The target, a protein adenylyltransferase from Methanomicrobiales (possibly just one domain of it): MDVIKEINILLPDLKKRFGITRIGAFGSQITGNPSQGSDIDILVTFQEGKETFDNYMDLKFFLEDTFGKKVDLVIEDSIKDRLRDRILRETVFA

The starting design, a 91-residue minibinder: QLLFRRRFSLEEMKELLREEAKRYGGDSPELAELMDGLMKAVEQRMKEKGIDADEIDYGTYRAFSNQLSREFEKFRAELARRRRRRRRRRR

A model of the two together, with the target as the first chain:
Amino acid sequence: MDVIKEINILLPDLKKRFGITRIGAFGSQITGNPSQGSDIDILVTFQEGKETFDNYMDLKFFLEDTFGKKVDLVIEDSIKDRLRDRILRETVFA
Amino acid sequence: QLLFRRRFSLEEMKELLREEAKRYGGDSPELAELMDGLMKAVEQRMKEKGIDADEIDYGTYRAFSNQLSREFEKFRAELARRRRRRRRRRR
Repeated sequence: MDVIKEINILLPDLKKRFGITRIGAFGSQITGNPSQGSDIDILVTFQEGKETFDNYMDLKFFLEDTFGKKVDLVIEDSIKDRLRDRILRETVFA
Repeated sequence: QLLFRRRFSLEEMKELLREEAKRYGGDSPELAELMDGLMKAVEQRMKEKGIDADEIDYGTYRAFSNQLSREFEKFRAELARRRRRRRRRRR
């Protein structure tokens, strides 16, 4: 499964339903070493006022249903500064 | 290698959030009561969303922490407004 390709297909709906400004994949899905059991690592930003726990969880569950795998959904500005820079360099945005 | 592979129990998350709250001056009885109320609300939302209490991932913990920080800042701003009104009415 190509996670970024699937996200691009869904992108208009994701933006409309969840109020995200950008979304991307990082980790094993990008480095080329995915295992069958590995989580899908997703980086996201929300429009102002849309970053709520309920909206975050709804998006997480929607993506898990879509991919049939666990999704570690990470909000970009929640990551500590030095780790955030590394993840941003690894992330492929839709 | 990413640092996001650690899983948290609900109780571990609560303890981490209590430690974070100390940075907001969380030793006061008023903030302690707010923290307890927010933690109950978080638990209820986790139950409603079907989150496993023993398998909270990093992204979910950080999303809770972000929400909690916003609620604490709202509370602290309200206390500051109340203290300014009291000083104007008193000596």

The site centred on a helical stretch of the target, where Phe53, Tyr56, Met57 and Phe61 lay among the charged Asp54, Asp58 and Lys60. The binder met it with helix 2, helix 3 and the loop between them. Helix 3 also reached the target's Glu51 and Ser78, while the binder's N-terminal loop lay against a patch that included the target's Phe26, Asp41 and Ile87. All structures and binding outcomes here were computed, and none was checked by experiment.

## Candidate 1: Ile51Met

The binder's Ile51, in the loop after helix 2, rested against the target's Met57. Swapping in methionine gave a design predicted to bind much like the starting one. The longer side chain also reached the target's Lys60 and Phe61, while the binder's Arg5 lost its salt bridge to the target's Asp41. Gain and loss may have cancelled, and the mutation was not kept.

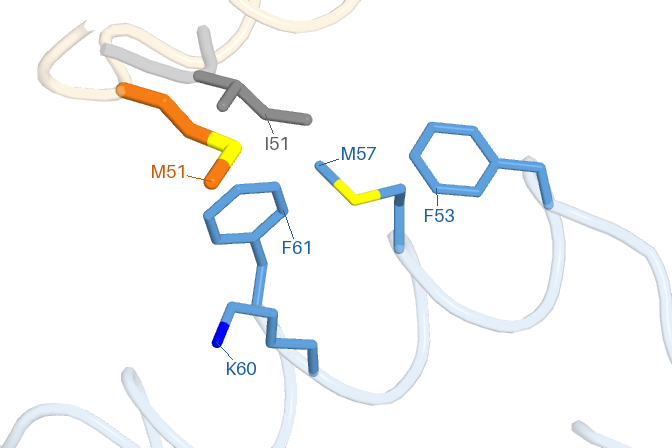
Ile51Met, with the old side chain in gray, the new one in orange and the target's Phe53, Met57, Lys60 and Phe61 in blue. In every panel, a dashed line is a polar contact in that particular model; only those that persist from model to model count as bonds in the text.

## Candidate 2: Gln67Thr

On the binder's helix 3, Gln67 only grazed the target's Glu51, Thr52 and Phe53. Predicted affinity after Gln67Thr stood about level with that of the starting design, which stayed in place. Threonine brushed Phe53 alone, but the glutamine probably had little to lose in this setting.

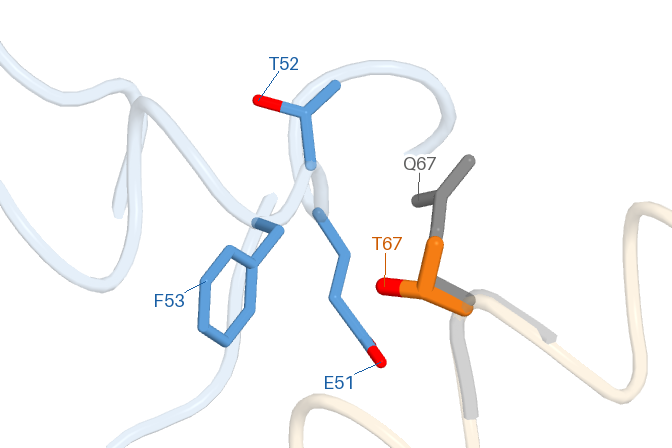
Gln67Thr beside the target's Glu51, Thr52 and Phe53.

## Candidate 3: Phe64Leu

Phe64, also on the binder's helix 3, leaned on the target's Phe53. With Phe64Leu, the binder likely ranked alongside the starting design in modelled binding. Leucine held the same contact, suggesting that a hydrophobic side chain could serve here without an aromatic ring. Phenylalanine was retained.

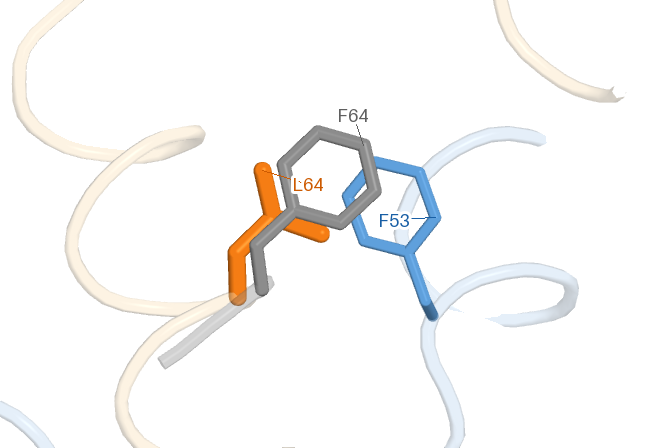
Phe64Leu next to the target's Phe53.

## Candidate 4: Gln67Glu

This mutation put a negative charge on the binder where Gln67 skimmed the target's Glu51, Thr52 and Phe53. The computed association seemed to hold. Glutamate settled against Phe53, but a nonpolar ring has little to offer a carboxylate, which may explain the lack of gain. The mutation was set aside.

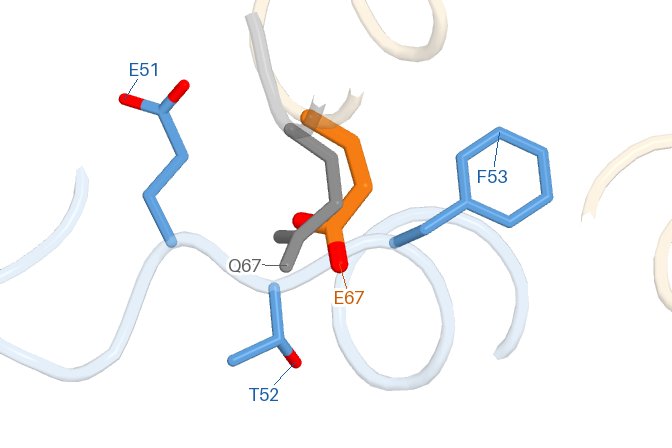
Gln67Glu with the target's Glu51, Thr52 and Phe53.

## Candidate 5: Lys49Gln, Asp57Asn, Gly59Ser

The binder's Lys49, on helix 2, formed a salt bridge with the target's Asp58 and touched its Phe61. In the binder's loop, Asp57 paired with the target's Lys60 but sat near the like charge of its Asp72. Gly59, on helix 3, used its backbone to hydrogen-bond with the target's Tyr56 and Asp72.

The mutant complex was predicted to bind far less tightly than the starting one and was dropped. The salt bridges at both mutated charges vanished, Ser59 met the target's Tyr56 and Ile75, and the binder shifted. Either the lost charges or the added bulk at the glycine could have been responsible.

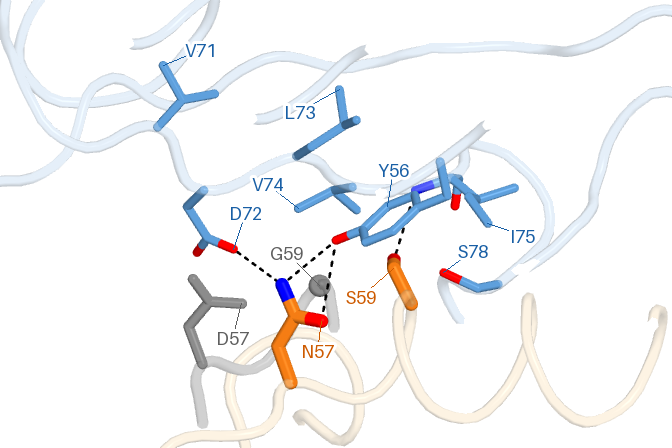
Gly59Ser and Asp57Asn near the target's Tyr56, Asp72 and Ile75.

## Candidate 6: Arg62Met, Ala63Ser, Asn66Ser

Along the binder's helix 3, Arg62 hydrogen-bonded to the backbone of the target's Ser78, Ala63 sat against the target's Tyr56, and Asn66 hydrogen-bonded to the target's Glu51. With all three replaced, predicted binding went down, and the set was discarded.

Met62 and Ser63 stayed beside the same partners, but the hydrogen bonds from positions 62 and 66 were gone. That loss, or a polar hydroxyl against the tyrosine, may have been the cost.

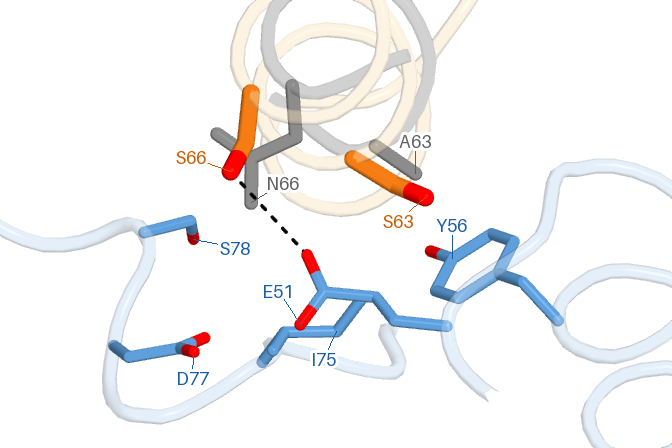
Asn66Ser and Ala63Ser near the target's Glu51, Tyr56 and Ser78.

## Candidate 7: Leu2Met, Phe4Tyr, Arg62Leu

In the binder's N-terminal loop, Leu2 had no lasting partner and Phe4 lay against the target's Phe26 and Ile87. The binder's Arg62 bonded to the target's Ser78 backbone. Swapping in all three mutations left predicted binding about the same, and none was kept.

Met2 made only glancing contact, Tyr4 additionally reached the target's Asp41, and Leu62 rested on the target's Ser78 and Ile79. The arginine's hydrogen bond therefore looked replaceable, perhaps by the new packing.

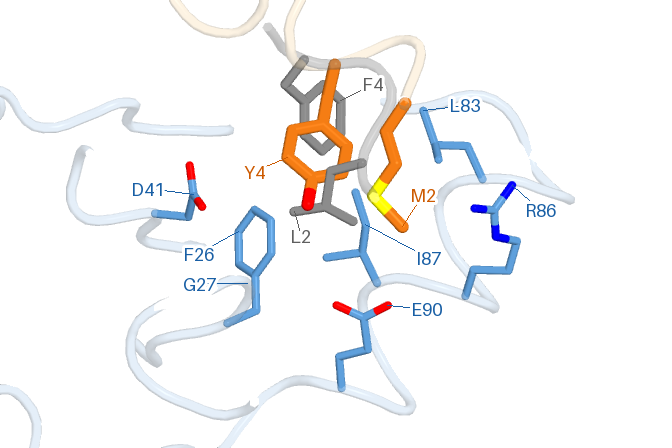
Phe4Tyr and Leu2Met among the target's Phe26, Asp41, Arg86, Ile87 and Glu90.

## Candidate 8: Arg5Lys, Asp57Glu, Tyr58Pro

The binder's loop residues Arg5 and Asp57 formed salt bridges with the target's Asp41 and Lys60, respectively. Tyr58, at the start of helix 3, touched the target only lightly. Predicted affinity after these mutations stood far below that of the starting design, and they were dropped.

No reliable bound arrangement emerged, so contacts could not explain the result. Proline may have constrained the backbone, or the other mutations may have misaligned the charge pairs.

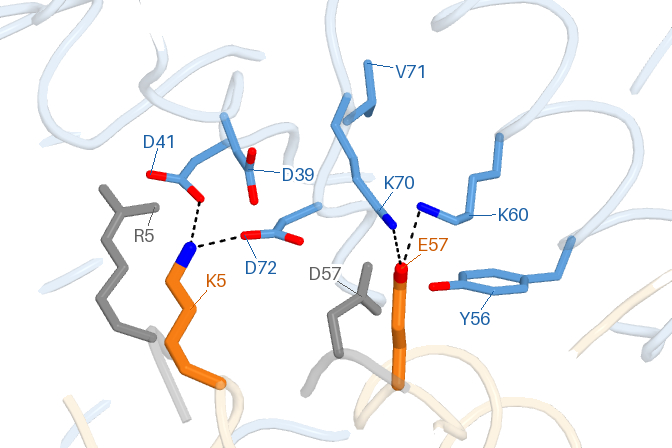
Asp57Glu and Arg5Lys with the target's Asp39, Asp41, Lys60 and Asp72.

## Candidate 9: Thr60Ala

Thr60, on the binder's helix 3, hydrogen-bonded to the target's Tyr56 through both backbone and side chain. With Thr60Ala, the binder ranked far above the starting design in predicted binding and became the best design so far.

Alanine nestled against the target's Phe53 and Tyr56. The binder's Asp57 now hydrogen-bonded to that tyrosine and stopped pressing on the target's Asp72, while the binder's Gly59 gave up its backbone bonds to the target. A small nonpolar side chain probably fitted the aromatic rings well enough to outweigh the lost hydrogen bonds.

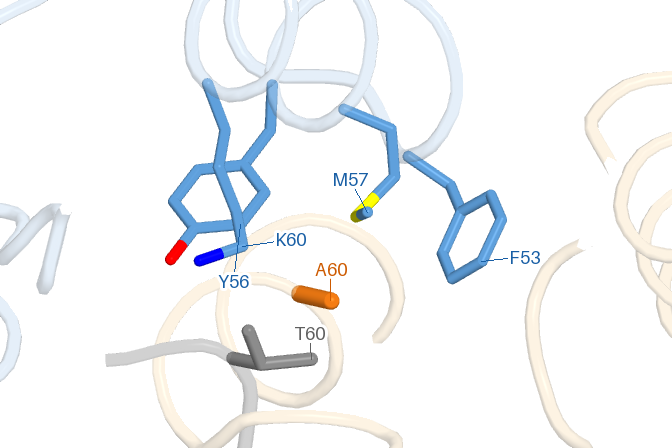
Thr60Ala beside the target's Phe53, Tyr56, Met57 and Lys60.

## Candidate 10: Asp57Tyr, Ala60Ile, Arg62Tyr

In the updated binder, Asp57 engaged the target's Tyr56 and Lys60, Ala60 met its Phe53 and Tyr56, and Arg62 touched its Ser78. With these mutations, the modelled association seemed to deteriorate, so the Thr60Ala design stayed.

Tyr57 turned to the target's Asp39 and Asp72, Ile60 extended to its Met57, and Tyr62 spread over its Ile75, Asp77 and Ser78. The lost salt bridge to Lys60 or crowding at binder position 60 may have outweighed the new contacts.

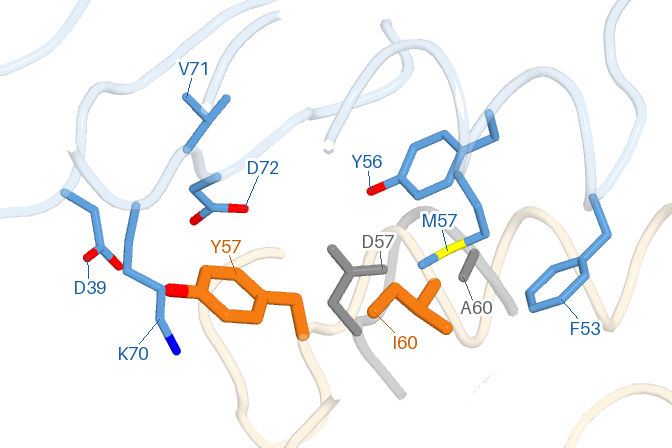
Asp57Tyr and Ala60Ile near the target's Asp39, Phe53, Tyr56, Met57 and Asp72.

## Candidate 11: Arg45Phe, Ala60Ile, Arg70Lys

The binder's Arg45, on helix 2, paired with the target's Asp54. On helix 3, Ala60 sat against the target's Phe53 and Tyr56, while Arg70 touched the target's Gly49 and bonded to its Glu51 backbone. The resulting complex was predicted to bind less tightly than the best design so far and was not kept.

The binder shifted. Phe45 lay on the target's Phe53 and Met57, Ile60 met its Tyr56 and Lys60, and Lys70 paired with its Glu51. Isoleucine at position 60 was again a suspect, though never tested alone, as was the lost charge at position 45.

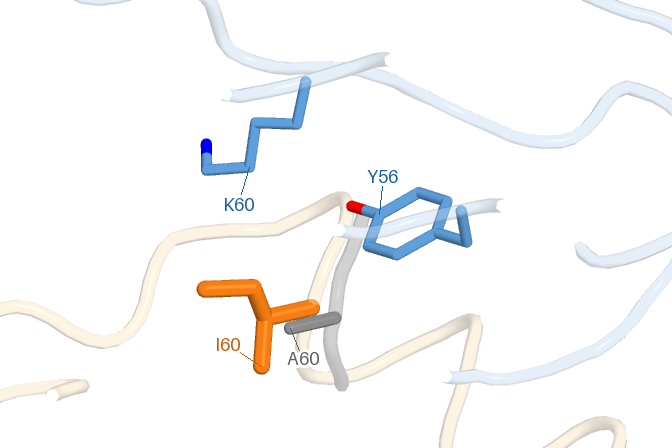
Ala60Ile by the target's Tyr56 and Lys60, with the old binder laid onto the new pose.

## Candidate 12: Arg45Lys, Arg62Lys, Asn66Ser

Here the binder's Arg45 bridged to the target's Asp54, Arg62 touched the target's Ser78, and Asn66 hydrogen-bonded to the target's Glu51. Predicted binding went up with these mutations, and all three joined Thr60Ala in the best design so far.

Lys45 lay across the target's Phe53, Asp54 and Met57 and paired with its Asp58. Lys62 stayed by Ser78, and Ser66 touched Glu51 without the hydrogen bond. Met13, on the binder's helix 1, also reached the target's Phe53. Lysine's flexible carbon chain and charged tip plausibly suited the mixed surface facing position 45, but no mutation could be credited individually.

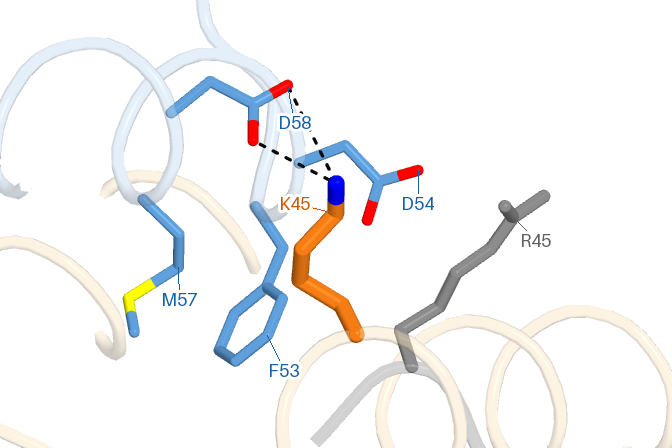
Arg45Lys with the target's Phe53, Asp54, Met57 and Asp58.

## Candidate 13: Arg86Lys

The binder's Arg86, far along helix 3, had no lasting contact with the target. Swapping in lysine gave a binder predicted to be weaker than the best design so far, so arginine stayed.

Lysine found no partner either. Elsewhere, the binder's Met13 and Lys45 slipped off the target's Phe53 and Met57, respectively, but the contacts did not explain how so distant a mutation had this effect.

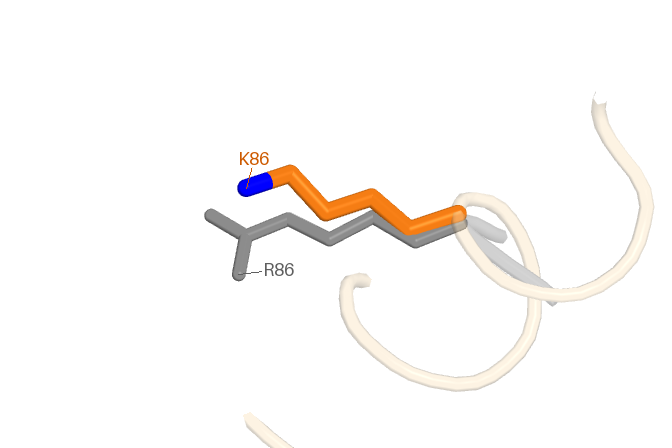
Arg86Lys, with the old binder laid onto the new pose and no target residue close enough to draw.

## Candidate 14: Gln67Thr

By now, the binder's Gln67 rested on the target's Thr52 and hydrogen-bonded to the backbone of its Phe53. Computed affinity after Gln67Thr stood far below that of the best design so far, and glutamine was retained.

Threonine only skimmed this stretch, probably being too short to reach the backbone. The same mutation had been neutral in candidate 2, before that hydrogen bond existed. Its cost apparently depended on what the surrounding design let the glutamine do.

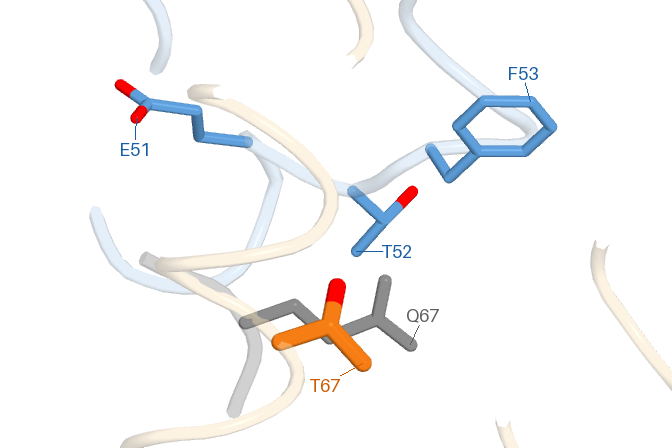
Gln67Thr facing the target's Glu51, Thr52 and Phe53.

## Candidate 15: Arg70Leu

Arg70, on the binder's helix 3, touched the target's Gly49 and bonded to its Glu51 backbone. With Arg70Leu, the binder likely ranked alongside the best design so far in predicted binding, and the mutation was not adopted.

Leucine merely brushed Gly49, but the binder's Lys62 gained salt bridges to the target's Glu51 and Asp77, which may have compensated.

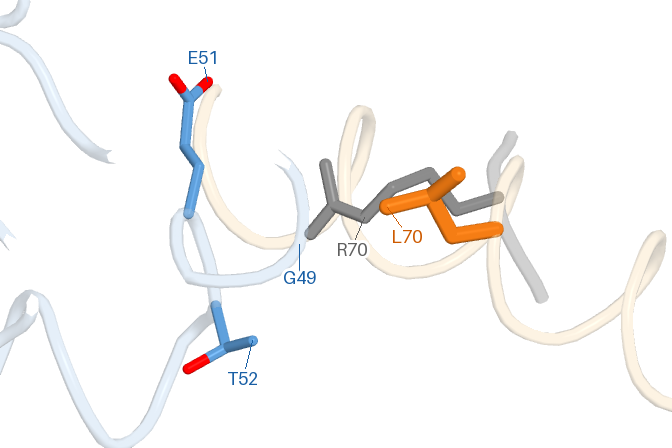
Arg70Leu near the target's Gly49, Glu51 and Thr52.

## Candidate 16: Glu15Ala, Lys49Arg, Arg70Gln

The binder's Glu15, on helix 1, had no regular target partner. Lys49 engaged the target's Asp58 and Phe61, and Arg70 engaged the target's Gly49 and Glu51. With this trio of mutations, the predicted association seemed to weaken, and none was carried forward.

Ala15 stayed out of contact, Arg49 kept the lysine's partners, and Gln70 lost the backbone hydrogen bond. The binder's Met13 and Lys45 again left the target's Phe53 and Met57, a possible reason for the decline.

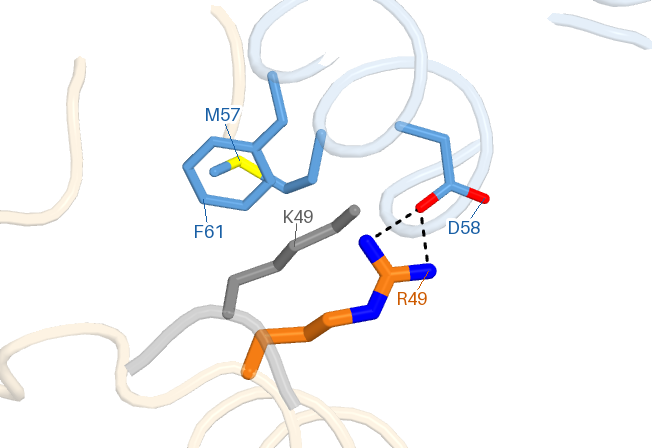
Lys49Arg beside the target's Met57, Asp58 and Phe61.

## Candidate 17: Lys40Ala, Lys49Arg, Arg81Lys

The binder's Lys40 on helix 2 and Arg81 on helix 3 lay outside the interface, while Lys49 met the target's Asp58 and Phe61. The mutant complex was expected to bind less tightly than the best design so far and was dropped.

Ala40 and Lys81 remained uninvolved. Arg49 kept the salt bridge but lost Phe61, and the same packing by the binder's Met13 and Lys45 disappeared. Lys49Arg was shared with candidate 16, hinting that arginine fitted poorly, though it was never isolated.

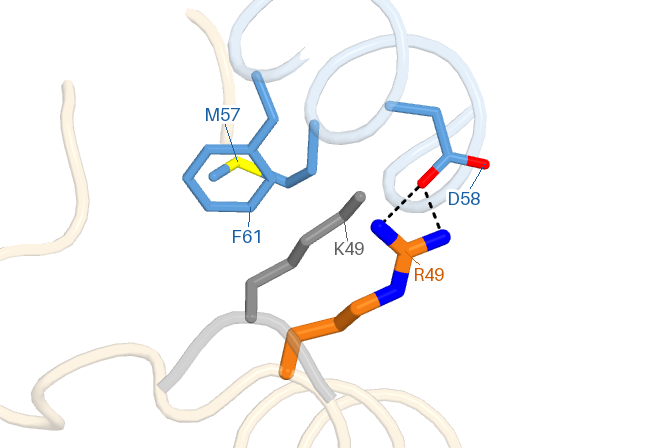
Lys49Arg with the target's Met57, Asp58 and Phe61.

## What this target wants

The best design overall was candidate 12: QLLFRRRFSLEEMKELLREEAKRYGGDSPELAELMDGLMKAVEQKMKEKGIDADEIDYGAYKAFSSQLSREFEKFRAELARRRRRRRRRRR

It carried Arg45Lys, Thr60Ala, Arg62Lys and Asn66Ser, and was predicted to bind far better than the starting design, with a confidently modelled interface.

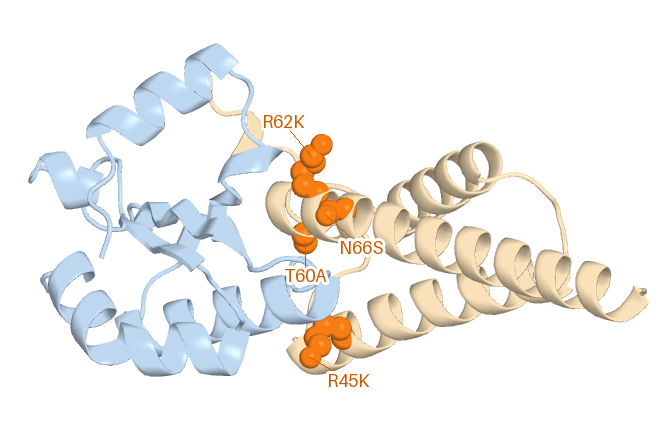
The final complex, with the target in pale blue, the binder in pale orange and side chains that differ from the start as orange spheres.

The predictions favored nonpolar cover for the target's Phe53 and Tyr56. The binder's Met13, Val42, Met46 and Phe64 surrounded the former, Ala63 met the latter, and Ala60 touched both. Alanine at position 60 was the clearest single gain, while leucine served about as well as phenylalanine at 64. Further out, the binder's Ile51 covered the target's Met57 and Phe61, and its Phe4 covered the target's Val74, Leu83 and Ile87.

Around that core, the favored design had lysines at 45 and 49 facing the target's Asp58, aspartate at 57 facing the target's Lys60 and Tyr56, and glutamine at 67 reaching the target's Phe53 backbone. Binder positions 62 and 70 were more forgiving.

The predictions argued against threonine at 60, against shortening Gln67 once it held the backbone and, for unclear reasons, against Arg86Lys. More tentatively, since these mutations came in groups, they favored leaving the binder's Lys49, Asp57, Tyr58, Gly59 and Ala63 alone and keeping bulk out of position 60.